Designing a nanobody against human SPTBN5

The target is human spectrin beta chain, non-erythrocytic 5 (SPTBN5).

Target sequence: TPTMEGSLEFKQHLLPGGRQPSSSSWDSCRGNLQGSSLSLFLDERMAAEKVASIALLDLTGARCERLRGRHGRKHTFSLRLTSGAEILFAAPSEEQAESWWRALGSTAA

Starting nanobody, numbered sequentially rather than by an antibody scheme: EVQVVESGGGLVQPGGSLRLSCAASGFTFSNYDYAMGWYRQAPGNQHERVAIITSGGSTNYPDSVKGRFTISRDNAKNTGYLQMNSLKSEDTAVYYCATRVDYTFSGIFDYWGQGTQVTVSS

Co-folded model of the target and the binder:
């Protein structure tokens, strides 16, 4: 059973090694937090069937920070991985962003 | 150095077709969670995802292109493709290939190309 799941938008802000991507954009997914891993799926059906994930992120040592509406979205937080990659996330509501932030911060610690 | 290079853009009349290619070098496509996506950007707009193909071969398209665009991948040639049929003026954009080659699961997209222009002119 996942610790948390729900709809998110995401955007690659920094690549592994802390490099700037040449281009990036917001995209939609269904997030599934289980253990120390955050899986991102293309939609709800694929998340339920656990197929065709677009990312599996290792949260060990990661940092999660609330961004309060930066980068063109309102309910945002960031996830900085030990690789140096940084992914921005946007939740459908402030309450959901807070819930994700707390769940991710508890897991990353 | 890992690189991806888009090609196949150009000028086409409405109703026409183009096939974009994304040639990868410096790595071999892998059977991990996500291998390739195509994005586009028209002046004044954000990037829009137009196709994703996963390592398992599953595909996803937004409604704006569903039924008209087809993403595919040839792992032996380290090349991905976007077949664009029934093109409309609103498809005019720079098209970018994005790919994932990171085996450590430490990022979502590792590399983006520089883009190829597609212009659909009536």
């Amino acid at each position: 059973t996942p610790t948390m799941e729900g709809s998110l938008e995401f955007k690659q802000h920094l690549l592994p090694g802390g490099r700037q991507p040449s281009s990036s954009s917001w995209d939609s997914c269904r997030g599934n937090l289980q253990g120390s891993s955050l899986s991102l799926f293309l939609d709800e059906r694929m998340a339920a069937e656990k197929v065709a994930s677009i990312a599996l992120l290792d949260l060990t040592g990661a940092r999660c920070e609330r961004l309060r509406g930066r980068h063109g979205r309102k309910h945002t937080f960031s996830l900085r991985l030990t690789s140096g990659a940084e992914i921005l996330f946007a939740a459908p509501s402030e309450e959901q962003a807070e819930s994700w932030w707390r769940a991710l911060g508890s897991t990353a610690a | 150095e890992v690189q991806v290079v888009e090609s196949g853009g150009g000028l086409v009349q409405p109703g026409g077709s183009l096939r974009l290619s994304c040639a990868a070098s410096g790595f071999t496509f892998s059977n991990y969670d996500y291998a390739m996506g195509w994005y586009r950007q028209a002046p004044g707009n954000q990037h829009e995802r137009v196709a994703i193909i996963t390592s398992g071969g599953s595909t996803n398209y937004p409604d704006s292109v569903k039924g008209r665009f087809t993403i595919s991948r040839d792992n032996a040639k380290n090349t991905g493709y976007l077949q664009m049929n029934s093109l409309k003026s609103e498809d005019t954009a720079v098209y970018y290939c994005a790919t994932r080659v990171d085996y450590t699961f430490s990022g979502i997209f590792d590399y983006w190309g520089q883009g190829t222009q597609v212009t659909v002119s009536s």

All structures and effects on binding described here come from computation, not from measurement.

Round 1. Problem: What does changing I to L at position 52, in the binder's CDR2 loop, do? Solution: Predicted binding stays just as poor. Neither version settles into a reliable position on the target, so there are no contacts to compare. The starting design remains the parent sequence, on which the next substitutions are made.

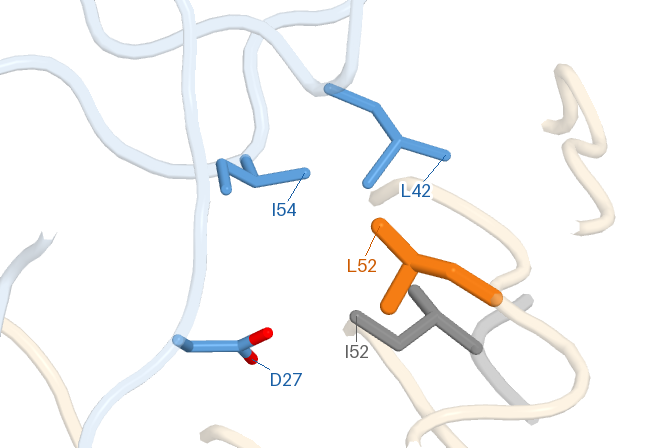
I to L at binder position 52, with the old side chain gray, the new one orange, and target residues D27, L42 and I54 blue. Each close-up shows one of several predicted models, with close polar atoms joined by dashes; a bond that most other predictions lack is treated as absent in the text.

Round 2. Problem: What follows from F to L at position 29 in CDR1, together with T to Y at position 54 and S to Y at position 58 in CDR2? Solution: Predicted affinity is far higher, and this becomes the parent sequence. The binder now docks in a defined way, with its Y54 against target M46, A52, S53 and I54, and its Y58 against target M46, V51 and A52. Binder L29 makes no lasting contact. The aromatic rings probably cover this largely nonpolar patch better than small polar side chains could, although no single substitution can be credited.

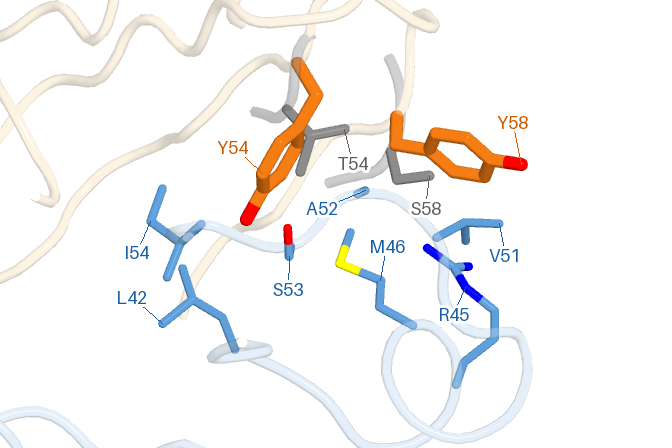
T to Y at position 54 and S to Y at position 58, with target M46, V51, A52, S53 and I54.

Round 3. Problem: How does the binder respond to S to F at position 106, in CDR3? Solution: It is predicted to bind far more weakly, and the substitution is dropped. Binder S106 makes a backbone hydrogen bond to target S83, whereas the F106 variant has no dependable placement at all. A rigid, hydrophobic ring may fit badly beside this target loop.

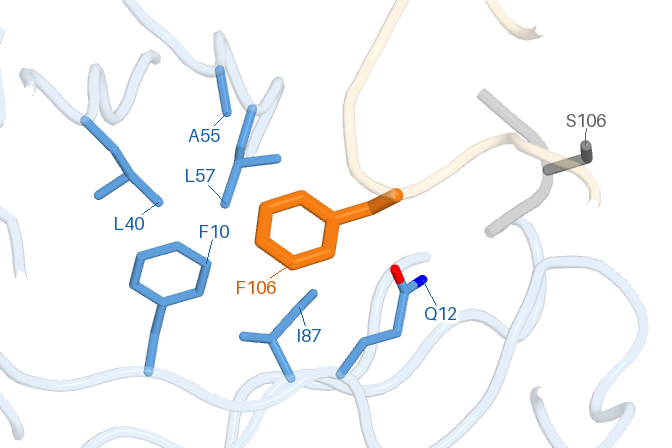
S to F at position 106, with the old binder laid onto the new pose and target F10, Q12, L40, A55, L57 and I87 drawn.

Round 4. Problem: What is the effect of G to A at position 107, also in CDR3? Solution: The substitution is computed to be unfavorable, so the parent sequence stands. Binder G107 grazes target A55, L57, L81 and A85, while A107 rests against target P16. Elsewhere, binder Y54 gains a hydrogen bond to the backbone of target A52 and binder I108 meets target L40, but packing is lost between binder H47 and target S24 and between binder Y111 and target R19. The added methyl group may shift how the loop sits.

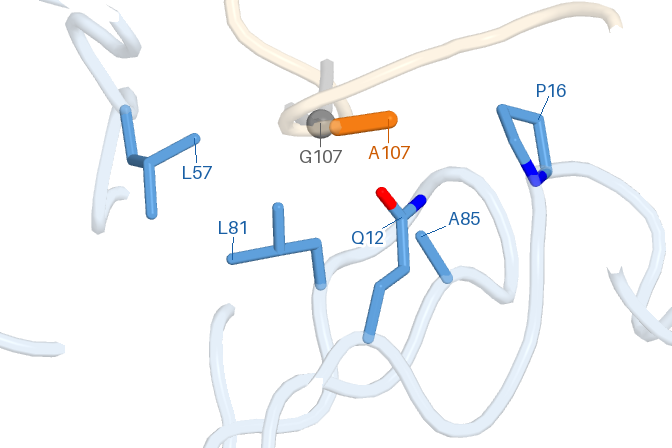
G to A at position 107, with target Q12, P16, L57, L81 and A85.

Round 5. Problem: What happens when CDR3 takes Y to T at position 103 and S to R at position 106? Solution: Predicted affinity is about the same, and neither is kept. Position 103 has no persistent contact either way. Binder R106 retains the backbone hydrogen bond to target S83 and also packs against it, amid gains and losses elsewhere. Size alone therefore seems not to explain round 3, since a long but flexible, charged side chain is accommodated.

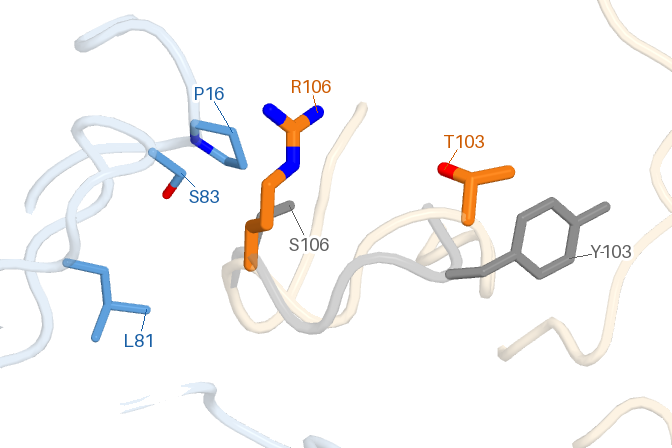
S to R at position 106 and Y to T at position 103, with target P16, L81 and S83.

Round 6. Problem: How does F to W at position 109, in CDR3, fare? Solution: It is predicted to strengthen binding and enters the parent sequence. Both residues form a backbone hydrogen bond to target Q12 and lie against target I54, so the contacts do not explain the gain. The larger indole ring may cover the same surface more fully.

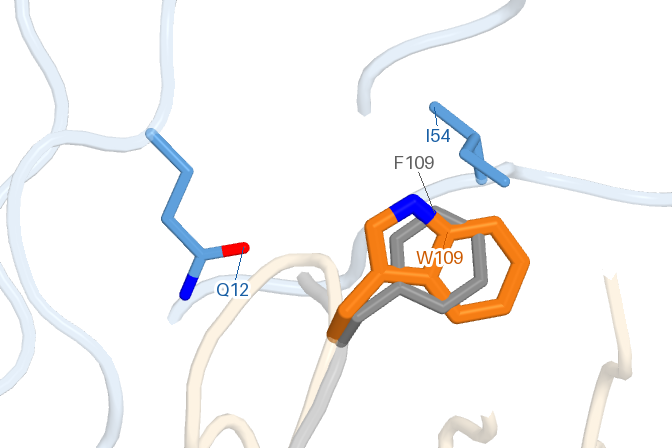
F to W at position 109, with target Q12 and I54.

Round 7. Problem: What comes of combining F to Y at position 105, S to R at position 106 and G to A at position 107 in CDR3? Solution: The set is computed to be roughly neutral and is not retained. Binder F105 only brushes target L56 and L81, whereas Y105 packs against target L56 and L57 and forms a hydrogen bond with target D58, backbone to backbone. Binder R106 keeps the bond to target S83, and both it and A107 reach target P16. Added contacts need not raise predicted affinity.

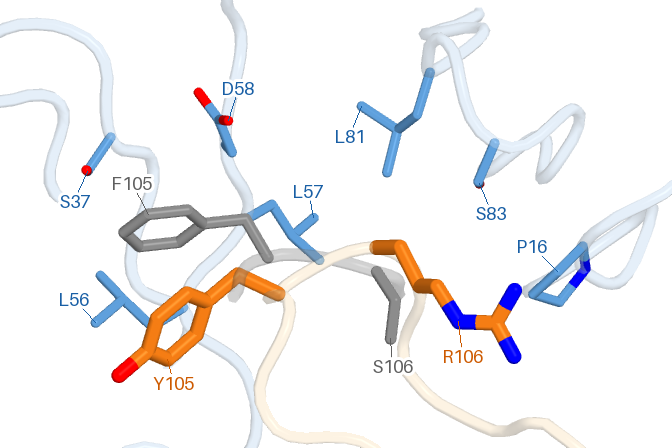
S to R at position 106 and F to Y at position 105, with target P16, L56, L57, D58 and S83.

Round 8. Problem: What results from L to F at position 29 in CDR1, with Y to S at position 54 and Y to E at position 58 in CDR2? Solution: Predicted affinity falls steeply, and the set is discarded. In the parent sequence, the two tyrosines cover target M46 and V51 through I54, while L29 has no stable contact. The variant no longer docks reliably. A small polar residue and a charged one probably suit that patch poorly, though the three effects cannot be separated.

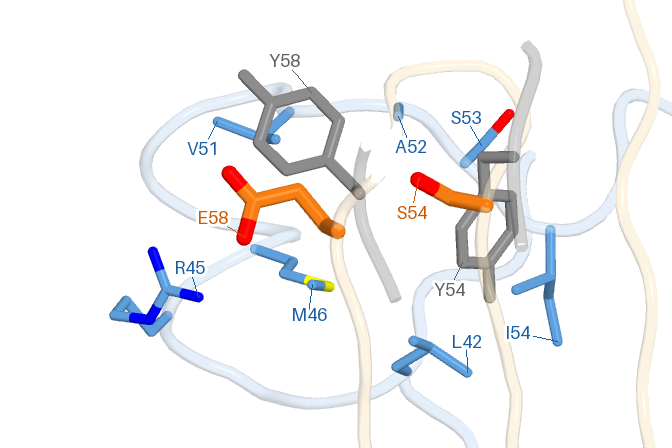
Y to S at position 54 and Y to E at position 58, with target M46, V51, A52, S53 and I54.

Round 9. Problem: What is the joint effect of Y to S at position 32 and D to G at position 33 in CDR1, I to T at position 52 in CDR2, and F to Y at position 105 and G to A at position 107 in CDR3? Solution: Predicted affinity hardly moves, and the parent sequence stays. Neither CDR1 position engages the target before or after. Binder T52 loses the contact that I52 makes with target I54, while binder Y105 and A107 repeat their contacts from round 7. Gains and losses may cancel, or each may be small.

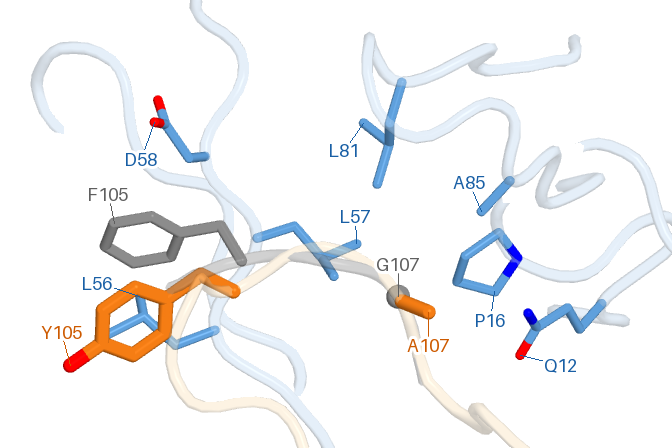
F to Y at position 105 and G to A at position 107, with target P16, L56, L57 and D58.

Round 10. Problem: How does the design fare with A to S at position 35 in CDR1, Y to I at position 54 in CDR2, and S to R at position 106 and G to A at position 107 in CDR3? Solution: It is predicted to bind slightly more tightly, and all four substitutions are carried forward. Position 35 makes no consistent contact. Binder I54 keeps only target A52 among the tyrosine's partners, so a ring appears unnecessary there. Binder R106 adds packing against target P16 and S83, binder A107 trades glancing contacts for target P16, and binder I108 gains target I54. The small gain belongs to the group, and the predicted cost of A107 in round 4 may depend on the surrounding sequence.

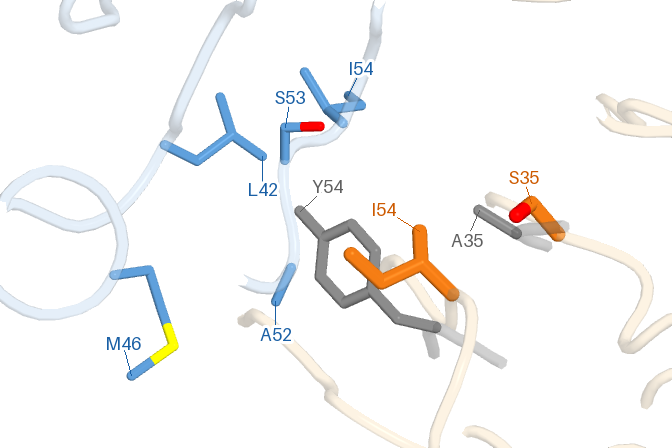
Y to I at position 54 and A to S at position 35, with target M46, A52, S53 and I54.

Round 11. Problem: What does Y to M at position 34, in CDR1, do? Solution: Predicted binding is essentially unchanged, so Y34 stays. Neither side chain holds a contact with the target, which probably explains the indifference. Elsewhere, binder I52 picks up target L42 and binder Y58 loses target M46.

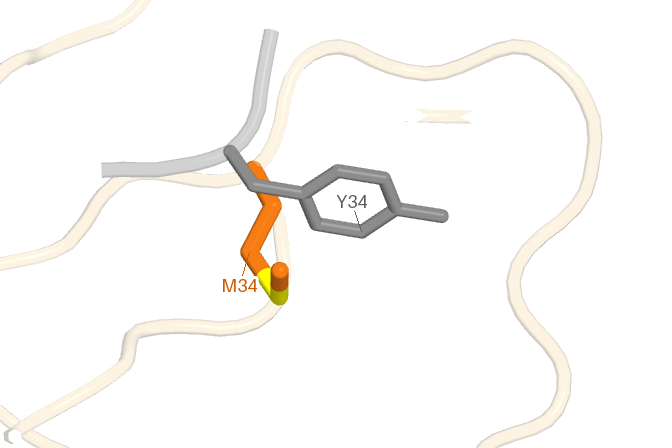
Y to M at position 34, with no target residue near enough to draw.

Round 12. Problem: What follows from N to T at position 31 in CDR1 and F to Y at position 105 in CDR3? Solution: Predicted affinity is similar, and the pair is left out. Position 31 has no regular partner on the target. In this parent sequence, F105 already packs against target L56 and shares a backbone hydrogen bond with target D58. Y105 does the same, so its hydroxyl seems to add little.

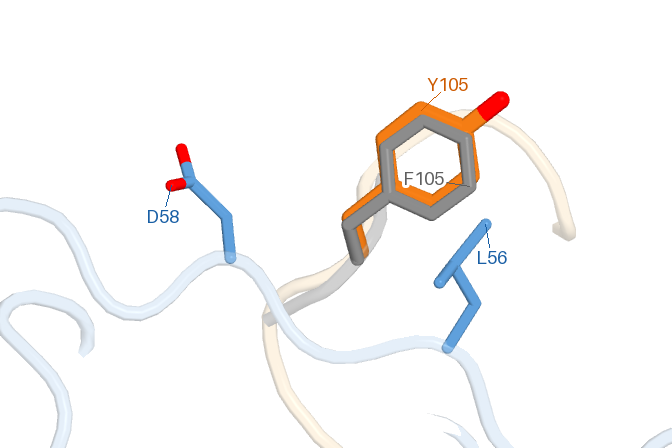
F to Y at position 105, with target L56 and D58.

Round 13. Problem: How does the binder respond to I to V at position 54, in CDR2? Solution: The substitution is computed to be about neutral and is not adopted. Both side chains rest against target A52, suggesting that the shorter one suffices. Among other shifts, binder Y58 exchanges target M46 for V51.

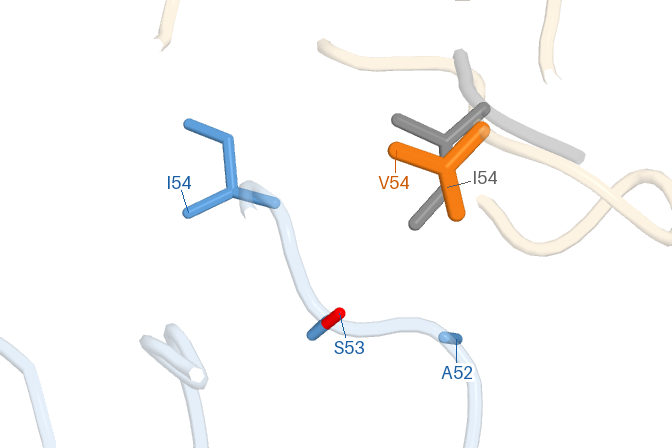
I to V at binder position 54, with target A52, S53 and I54.

Round 14. Problem: What comes of Y to V at position 34 and M to V at position 36 in CDR1, with I to T at position 52 in CDR2? Solution: Predicted affinity stays about level, and the parent sequence is retained. The CDR1 positions make no lasting contact, and either residue at binder position 52 only skims target L42 and I54, so little seems to be at stake. Binder R49 gains packing against target D27, while binder H47 loses its backbone hydrogen bond to target S25.

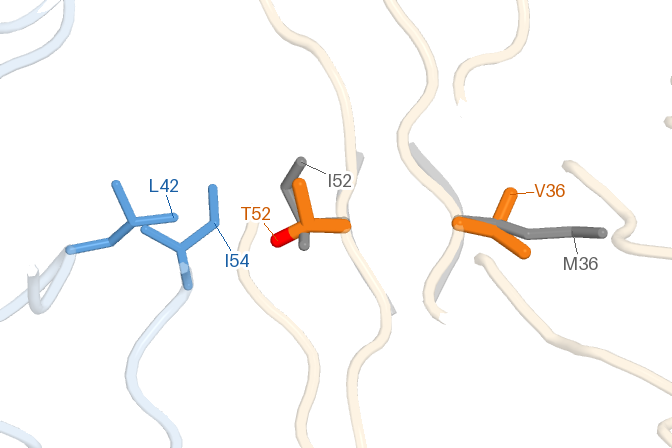
I to T at position 52 and M to V at position 36, with target L42 and I54.

The best design is the one from round 10, which has a confidently modelled interface and is predicted to bind far more tightly than the start. It differs from the start by carrying L29, S35, I54, Y58, R106, A107 and W109.

Final sequence: EVQVVESGGGLVQPGGSLRLSCAASGFTLSNYDYSMGWYRQAPGNQHERVAIIISGGYTNYPDSVKGRFTISRDNAKNTGYLQMNSLKSEDTAVYYCATRVDYTFRAIWDYWGQGTQVTVSS

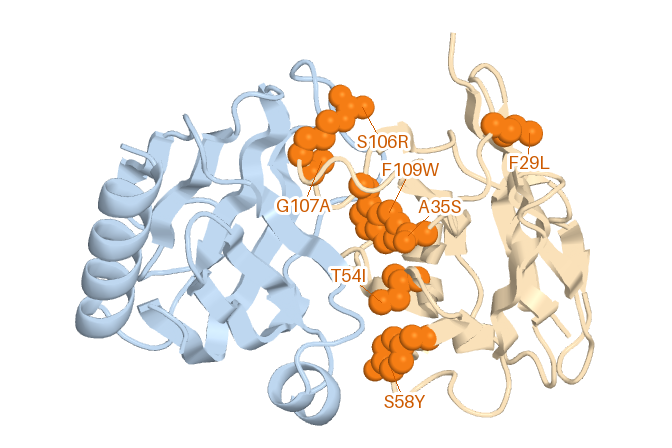
The whole final complex, with the target pale blue, the binder pale orange and side chains that differ from the start as orange spheres.

The predictions favor a binder whose CDR3 combines backbone hydrogen bonds with nonpolar packing. Binder I108 sits among target F10, Q12, L40, I54, A55 and I87. Backbone bonds link binder F105 to target D58, binder R106 to target S83, binder I108 and W109 to target Q12, and binder D110 to target R19. Tryptophan is preferred to phenylalanine at position 109, the only gain traced to a single substitution. Position 105 accepts F or Y, and position 106 accepts S or R.

In CDR2, the predictions favor tyrosine at position 58 together with a side chain capable of nonpolar packing at position 54 (Y, I or V), facing the patch around target M46 and A52. The framework also takes part, though it was never varied: binder R49 forms a salt bridge with target D27, and binder H47, Y96, W112 and G113 line target P21 through S25. The CDR1 positions tried appear to matter little.

The predictions argue against phenylalanine at binder position 106 and against pairing small polar or acidic residues at positions 54 and 58. Alanine at position 107 calls for care, since it is computed to be unfavorable when introduced alone and is tolerated here only alongside other substitutions.